# Nanobody mutants against an SCP2 domain

The target is an SCP2 domain-containing protein from Parvularculaceae.

Target sequence: MEELLAQAGDYFRRRFDGVIRIEIDNASSAIWVDGRTEPPVVSMQAPENVSSDFCLWRTSSNTLTRILSPETRRLEGAYIAGRLAISGDMAVMSRLEIGEE

Starting nanobody, numbered sequentially along the chain: QVQLQESGGGLVQPGGSLRLSCTASESLSLNYAIGWYRQISGKERELVARIILLFNNRDYSDSVKGRFTITRDNTKNTVYLQMNSLKRGDTAVYYCNAKRVSSPGSENIWGQGTQVTVSS

The two are predicted to dock like this:
Amino acid sequence: MEELLAQAGDYFRRRFDGVIRIEIDNASSAIWVDGRTEPPVVSMQAPENVSSDFCLWRTSSNTLTRILSPETRRLEGAYIAGRLAISGDMAVMSRLEIGEE
Amino acid sequence: QVQLQESGGGLVQPGGSLRLSCTASESLSLNYAIGWYRQISGKERELVARIILLFNNRDYSDSVKGRFTITRDNTKNTVYLQMNSLKRGDTAVYYCNAKRVSSPGSENIWGQGTQVTVSS
């Protein structure tokens, strides 16, 4: 979990005006990415004022490690293959600035 | 269940252009990817171009980059493939595909295919 938090902190660098909750298979805790600030805040604690207005990611720790690596195409590939499920406020995804060289 | 209807195939000379259309039977939500595959005779279907709606991103095979353009008209539930600078190697049956992405898997819906033949 601590390693994934560090990876997420390096991966989410730009404001995206939304919140992502990352649920990891067989984990007792989730990772929250609050993109309403610059830089985004990554934590295991839910941000304030986030009740029903978040994008939900569900995936395995293995898949998440690969997504959060510096390669940009892993996120889209994982989603298309079904290894990453995205639901809730899915419009957040169009505002993410990731995968830039 | 989403159904796909294709049109626009035909015979064209090398260097020519064609525009393929694919109309979905209903509006596609953000959890779809929609686009085109092709099957060259004797080979397996290969991706040509697709729009991943969730990311608002277009993905092209290397063999068509710079020559083909995929576009979408949401008011008509239609995607288009503009094919320019056609080569003999582009001869294939072109299939529209809609992929509903869901956990734990995904669903593929295929059109009937339209033949594109590049010949002089």
């Amino acid at each position: 979990m601590e390693e994934l938090l560090a990876q997420a902190g390096d991966y989410f660098r730009r404001r995206f005006d939304g919140v992502i909750r990352i649920e990891i298979d067989n984990a007792s805790s989730a990772i929250w990415v609050d993109g309403r600030t610059e830089p985004p805040v990554v934590s295991m604690q839910a941000p304030e004022n986030v009740s029903s207005d978040f994008c939900l990611w569900r995936t395995s720790s293995n898949t998440l490690t690969r997504i959060l690596s510096p390669e940009t195409r892993r996120l889209e590939g994982a989603y298309i293959a079904g290894r990453l499920a995205i639901s809730g406020d899915m419009a957040v995804m169009s505002r993410l600035e990731i995968g830039e060289e | 269940q989403v159904q796909l209807q294709e049109s626009g195939g035909g015979l064209v000379q090398p260097g020519g252009s064609l525009r393929l259309s694919c109309t979905a039977s209903e509006s596609l939500s953000l959890n779809y990817a929609i686009g085109w595959y092709r099957q060259i005779s004797g080979k397996e279907r290969e991706l040509v171009a697709r729009i991943i709606l969730l990311f608002n991103n277009r993905d092209y095979s290397d063999s068509v980059k710079g020559r083909f353009t995929i576009t979408r008209d949401n008011t008509k539930n239609t995607v288009y493939l503009q094919m320019n600078s056609l080569k003999r190697g582009d001869t294939a049956v072109y299939y529209c595909n809609a992929k509903r992405v869901s956990s734990p898997g995904s669903e593929n819906i295929w059109g009937q295919g339209t033949q594109v033949t590049v010949s002089s």

All structures and binding outcomes here come from computation rather than measurement.

## Mutant 1

The starting nanobody is the first working design. Its L30 rests against target M90, and its R50 grazes target I80. What does L30V + R50N do?

Prediction: Binding is greatly weakened, and no reliable pose emerges. The shorter valine may fall short of M90, but either mutation could be responsible.

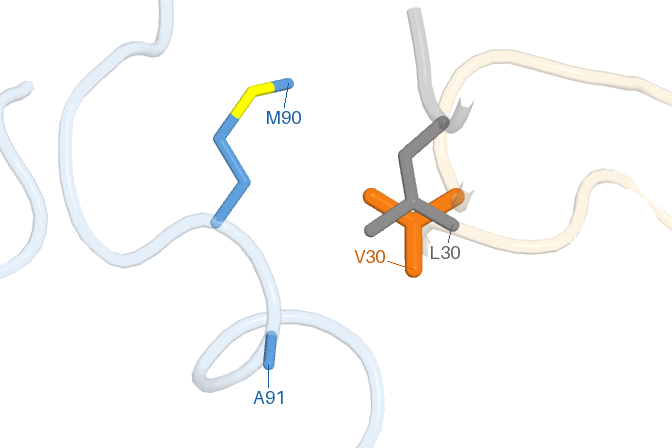
L30V near target M90 and A91, with the old side chain gray, the new one orange and target residues blue. Here and below, any dashes link polar atoms that lie close in one sampled model; the description keeps to bonds found in a majority of the models.

## Mutant 2

Nanobody F55 lies against target L75, E76, Y79 and M93. N31 brushes target Y79 and M90, while S103 has no consistent contact. How does N31H + F55Y + S103H fare?

Prediction: It binds more weakly, with an uncertain pose. Tyrosine's hydroxyl may suit the largely nonpolar patch poorly, though the histidines could also matter.

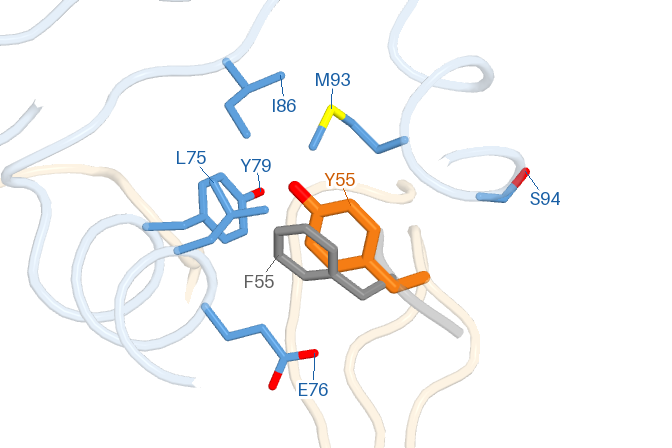
F55Y overlaid on the earlier pose, near target L75, E76, Y79 and M93.

## Mutant 3

Nanobody L54 nestles among target Y79, I86, M90 and M93. V101 touches target Y79 and I80, and L30 touches M90. What follows from L30Y + L54K + V101R?

Prediction: This is a far poorer binder, with no dependable placement. Two positive charges replace hydrophobic contacts, which is probably costly because burying a charge strips away its water.

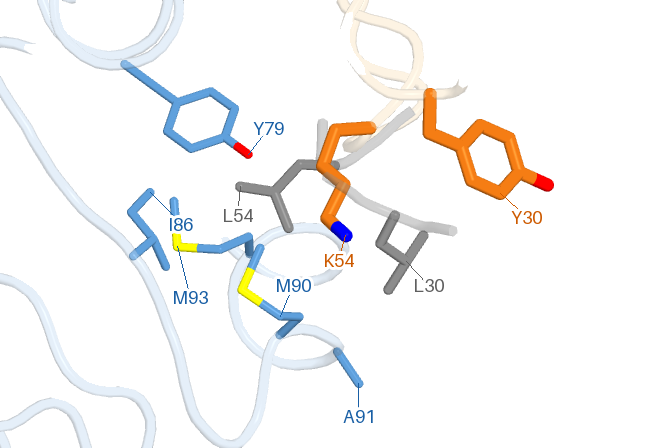
L54K and L30Y beside target Y79, I86, M90 and M93.

## Mutant 4

The ring of nanobody F55 meets target L75, E76, Y79 and M93. What is the effect of F55G?

Prediction: The effect is strongly negative, and the pose becomes uncertain. Glycine probably leaves the patch uncovered and may also loosen the CDR2 loop.

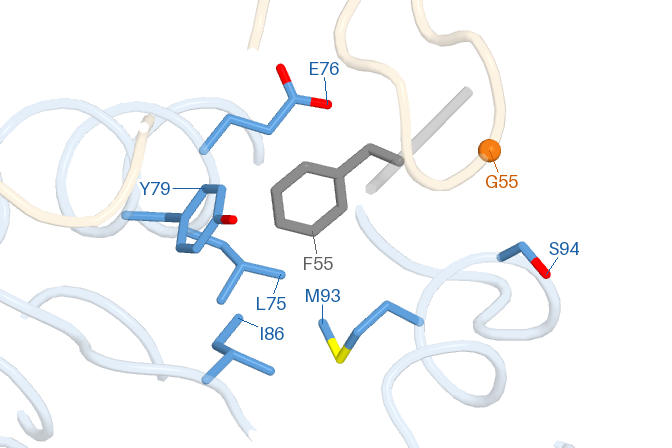
F55G overlaid on the earlier pose, near target L75, E76, Y79 and M93.

## Mutant 5

Nanobody L54 contacts target Y79, I86, M90 and M93, whereas S102 only skims target G82. How does L54G + S102N compare?

Prediction: Binding is reduced, and the complex cannot be modelled with confidence. Losing leucine's hydrophobic bulk is the likelier cause, although it is not isolated.

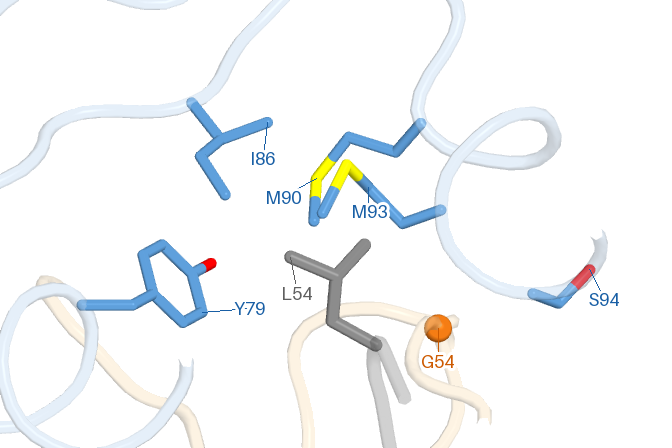
L54G beside target Y79, I86, M90 and M93.

## Mutant 6

Nanobody F55 covers target L75, E76, Y79 and M93, V101 meets Y79 and I80, and S102 grazes G82. What does F55L + V101I + S102I do?

Prediction: The mutant binds much more weakly and has no trustworthy pose. All three new side chains are hydrophobic, so shape seems to matter too.

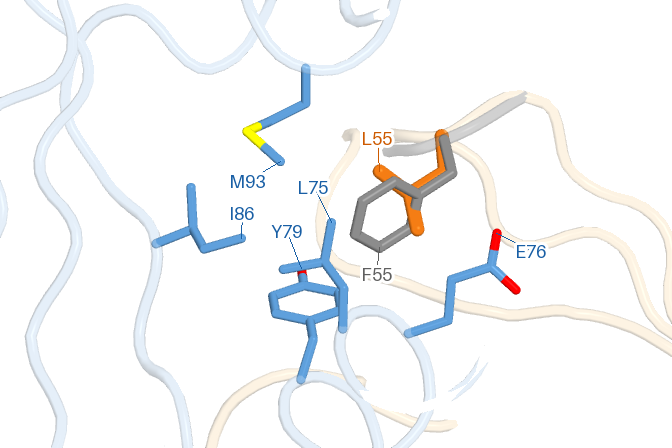
F55L overlaid on the earlier pose, near target L75, E76, Y79 and M93.

## Mutant 7

Nanobody L54 sits among target Y79, I86, M90 and M93. What happens with its isomer, in L54I?

Prediction: It binds more tightly and becomes the working design. I54 keeps those neighbors and adds a hydrogen bond between its backbone and that of target S94. Branching closer to the backbone may position the loop for this bond.

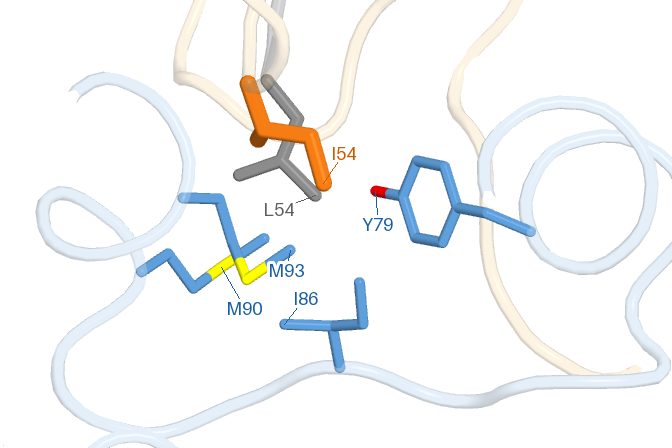
L54I beside target Y79, I86, M90 and M93.

## Mutant 8

Nanobody V101, in CDR3, leans on target Y79 and I80. How does V101T fare?

Prediction: Binding is sharply reduced, with no reliable pose. Threonine has nearly valine's shape but swaps a methyl for a hydroxyl, so polarity against this nonpolar surface is the likely problem.

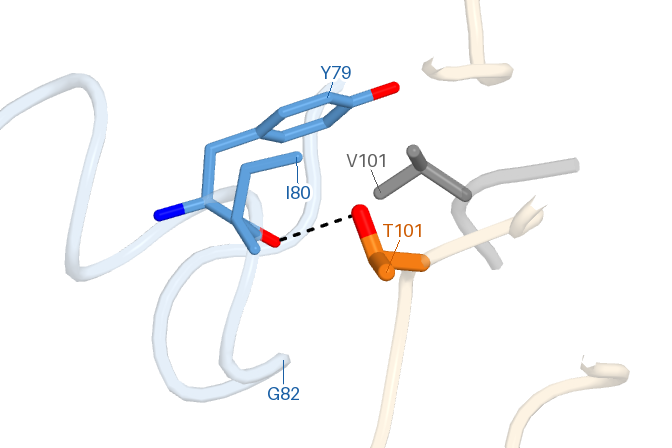
V101T beside target Y79, I80 and G82.

## Mutant 9

Nanobody A33 just reaches target I80, and K99 hydrogen-bonds to the backbone of that residue. What is the effect of A33I + K99F?

Prediction: The effect is positive, and both mutations join the working design. I33 now presses against I80, while F99 loses the hydrogen bond and makes no lasting contact. Nanobody I52 trades target Y79 for E76, and nanobody D59 comes near the like-charged E76. Better coverage of I80 plausibly outweighs the costs, but neither mutation is tested alone.

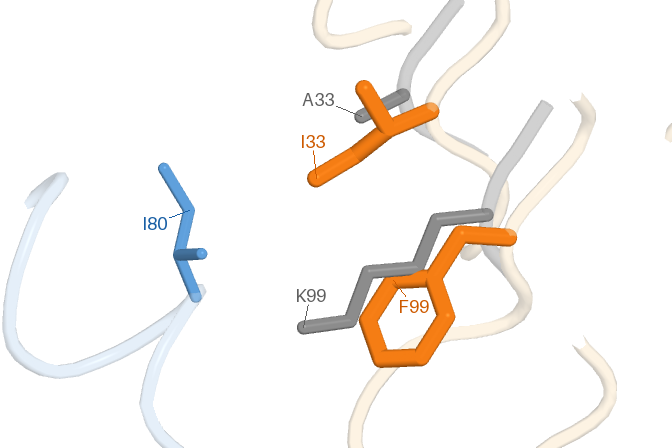
A33I and K99F with target I80.

## Mutant 10

Nanobody I54 touches target Y79, I86, M90 and M93. What does the reversion I54L do?

Prediction: It weakens binding, so isoleucine stays. Leucine touches the same residues, but nanobody I52 loses contact with target E76. The difference may be a subtle one of loop fit.

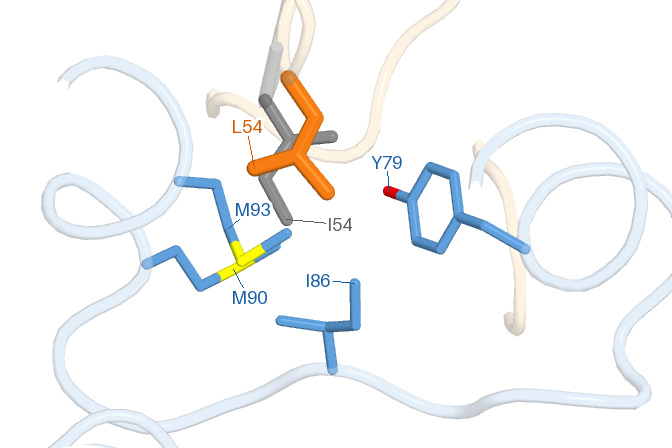
I54L beside target Y79, I86, M90 and M93.

## Mutant 11

Nanobody N31, in CDR1, lightly touches target Y79 and M90. How does N31L compare?

Prediction: It is a much poorer binder, without a credible pose. Such light contacts do not explain the loss. Asparagine's polar amide may help to shape the loop.

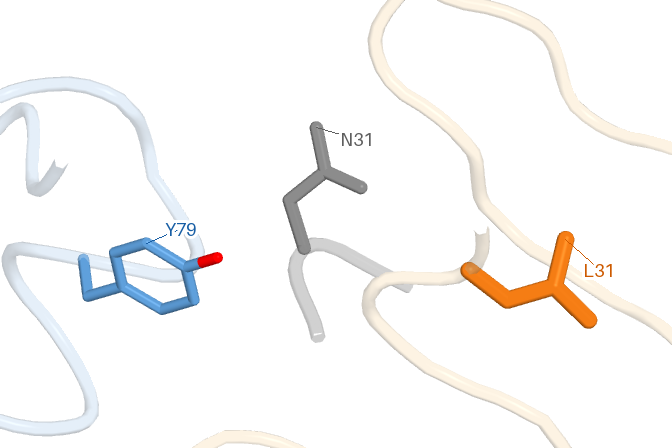
N31L overlaid on the earlier pose, near target Y79.

## Mutant 12

Nanobody F55 still lies against target L75, E76, Y79 and M93. What follows from F55N?

Prediction: Binding is far weaker. The nanobody adopts another pose, in which N55 has no consistent target contact. A small polar amide apparently cannot replace the broad nonpolar ring.

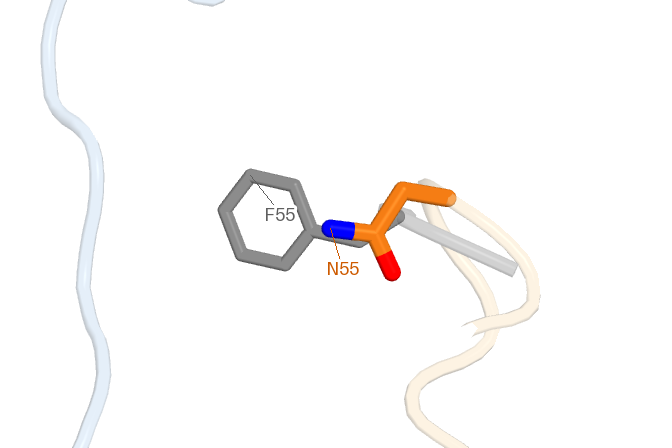
F55N with the old nanobody overlaid on the new pose, and no target residue near enough to draw.

## Mutant 13

Together, nanobody I54 and F55 cover target L75, E76, Y79, I86, M90 and M93. What does I54V + F55R do?

Prediction: It greatly weakens binding. The nanobody docks differently, with V54 against target Y79 and I80, and R55 only brushing Y79 and I86. Shrinking one side chain and charging the other probably undoes the hydrophobic anchor.

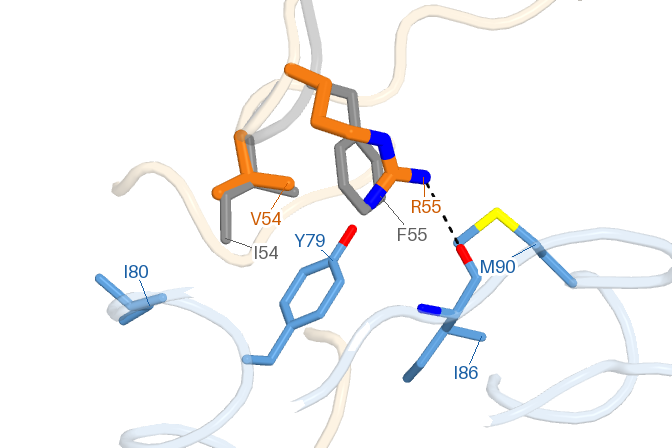
I54V and F55R near target Y79, I80, I86 and M90, with the old nanobody overlaid on the new pose.

## Mutant 14

Nanobody I54 contacts target Y79, I86, M90 and M93, N57 hydrogen-bonds to target E76, and S103 has no regular partner. How does I54L + N57R + S103L fare?

Prediction: Binding is improved, and this becomes the working design. L54 keeps the same neighbors. R57 forms a salt bridge with target E76 and lies against I80. L103 contacts target R58, L84 and A85, and makes a backbone hydrogen bond to R58.

The pose shifts, so that nanobody N31 makes a backbone hydrogen bond to target Y79, bonds to the backbone of I86 and rests on M90. Nanobody D59 moves away from the like-charged E76, while I52 loses E76 and V101 loses Y79. Because I54L alone is unfavorable in mutant 10, the gain probably comes from R57, L103 or the combination.

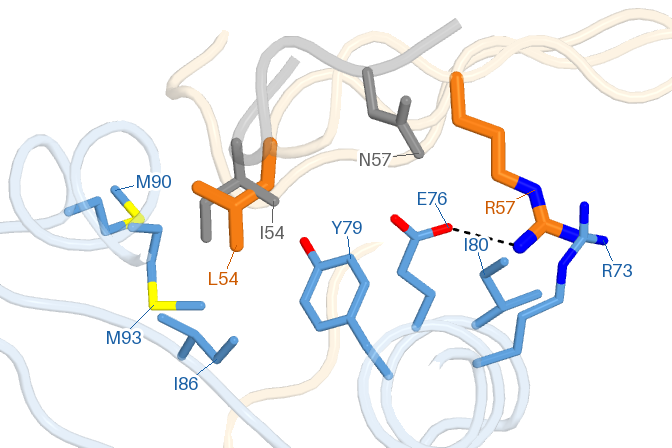
I54L and N57R near target E76, Y79, I80, I86, M90 and M93.

## Mutant 15

In the shifted pose, nanobody F55 retains target L75, E76, Y79 and M93. What is the effect of F55M?

Prediction: The mutant binds far more weakly. M55 keeps the other neighbors but loses M93. A slim, flexible chain probably fills this space less well than a rigid ring.

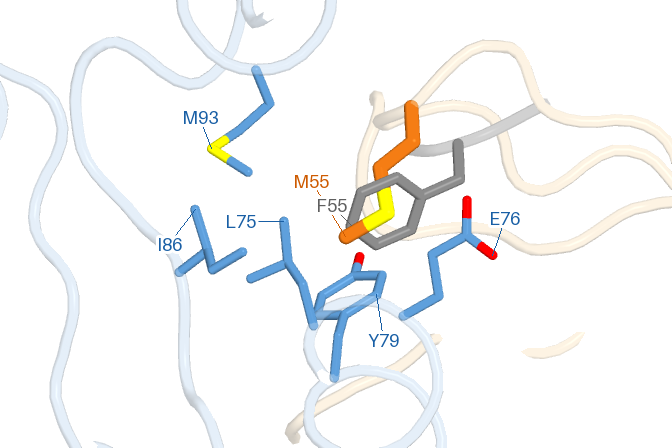
F55M beside target L75, E76, Y79 and M93.

## Mutant 16

Nanobody I52 rests against target Y79 and I80, while S102 now grazes target R58 and A85. How does I52T + S102Q compare?

Prediction: Binding is heavily reduced, and the pose is unreliable. As in mutant 8, a threonine may be too polar beside Y79 and I80, though the larger glutamine could contribute.

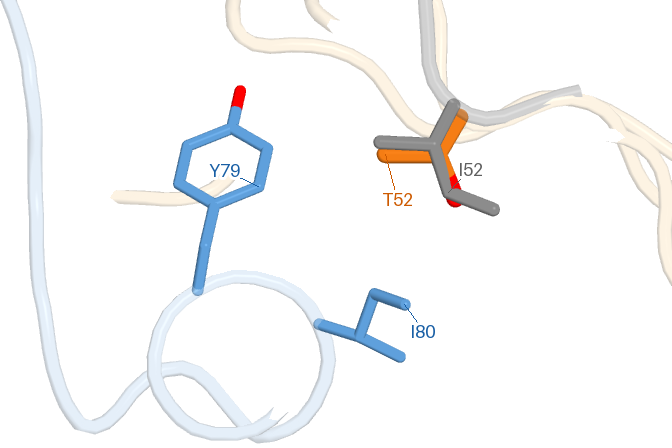
I52T beside target Y79 and I80.

## Mutant 17

Nanobody L54 touches target Y79, I86, M90 and M93, and V101 now sits against target G82. What does L54A + V101P do?

Prediction: It weakens binding. A54 retains only target Y79, while P101 reaches Y79, G82 and A85. Nanobody F99 gains target G82, but R57 loses I80 and L103 loses L84. The new contacts seemingly cannot make up for the hydrophobic packing lost, chiefly at position 54.

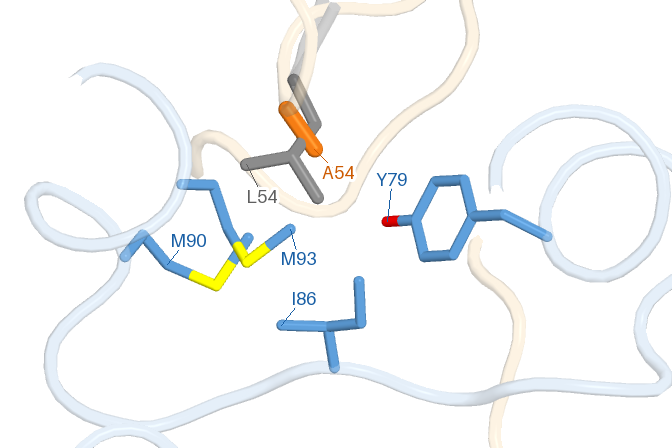
L54A beside target Y79, I86, M90 and M93.

## What the predictions favor

The best design is mutant 14, which amounts to A33I + N57R + K99F + S103L relative to the start. It is predicted to bind far more tightly than the starting nanobody, and its interface is modelled with confidence.

Final sequence: QVQLQESGGGLVQPGGSLRLSCTASESLSLNYIIGWYRQISGKERELVARIILLFNRRDYSDSVKGRFTITRDNTKNTVYLQMNSLKRGDTAVYYCNAFRVSLPGSENIWGQGTQVTVSS

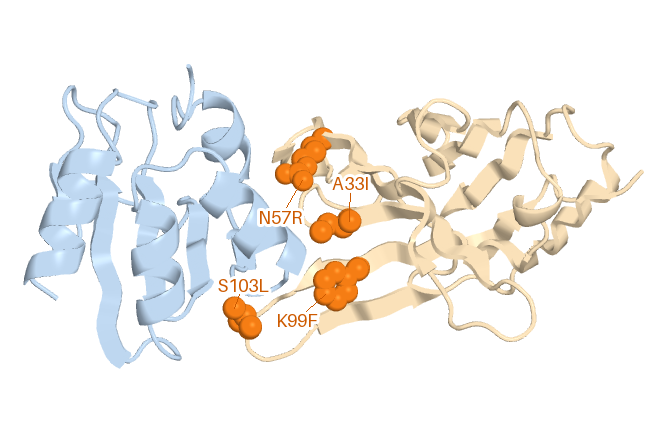
The final complex, with the target pale blue, the nanobody pale orange and side chains that differ from the start as orange spheres.

The predictions favor a hydrophobic anchor in CDR2. Nanobody position 54 needs leucine or isoleucine against target Y79, I86, M90 and M93, with isoleucine ahead in direct comparisons. Position 55 needs phenylalanine against target L75, E76, Y79 and M93: glycine, asparagine and methionine each greatly reduce predicted binding.

Around this anchor, the favored design covers target Y79 and I80 with I33 and I52, M90 with L30, and G82 with V101. Its L103 extends the interface to target R58, L84 and A85. Its polar residues have specific partners, R57 pairing with target E76 and N31 bonding to Y79 and I86. The mutations at 33, 57, 99 and 103 arrive in groups, so their individual worth is unresolved.

The predictions argue against small or charged residues at nanobody positions 54 and 55, threonine at 101 and probably at 52, and leucine in place of N31.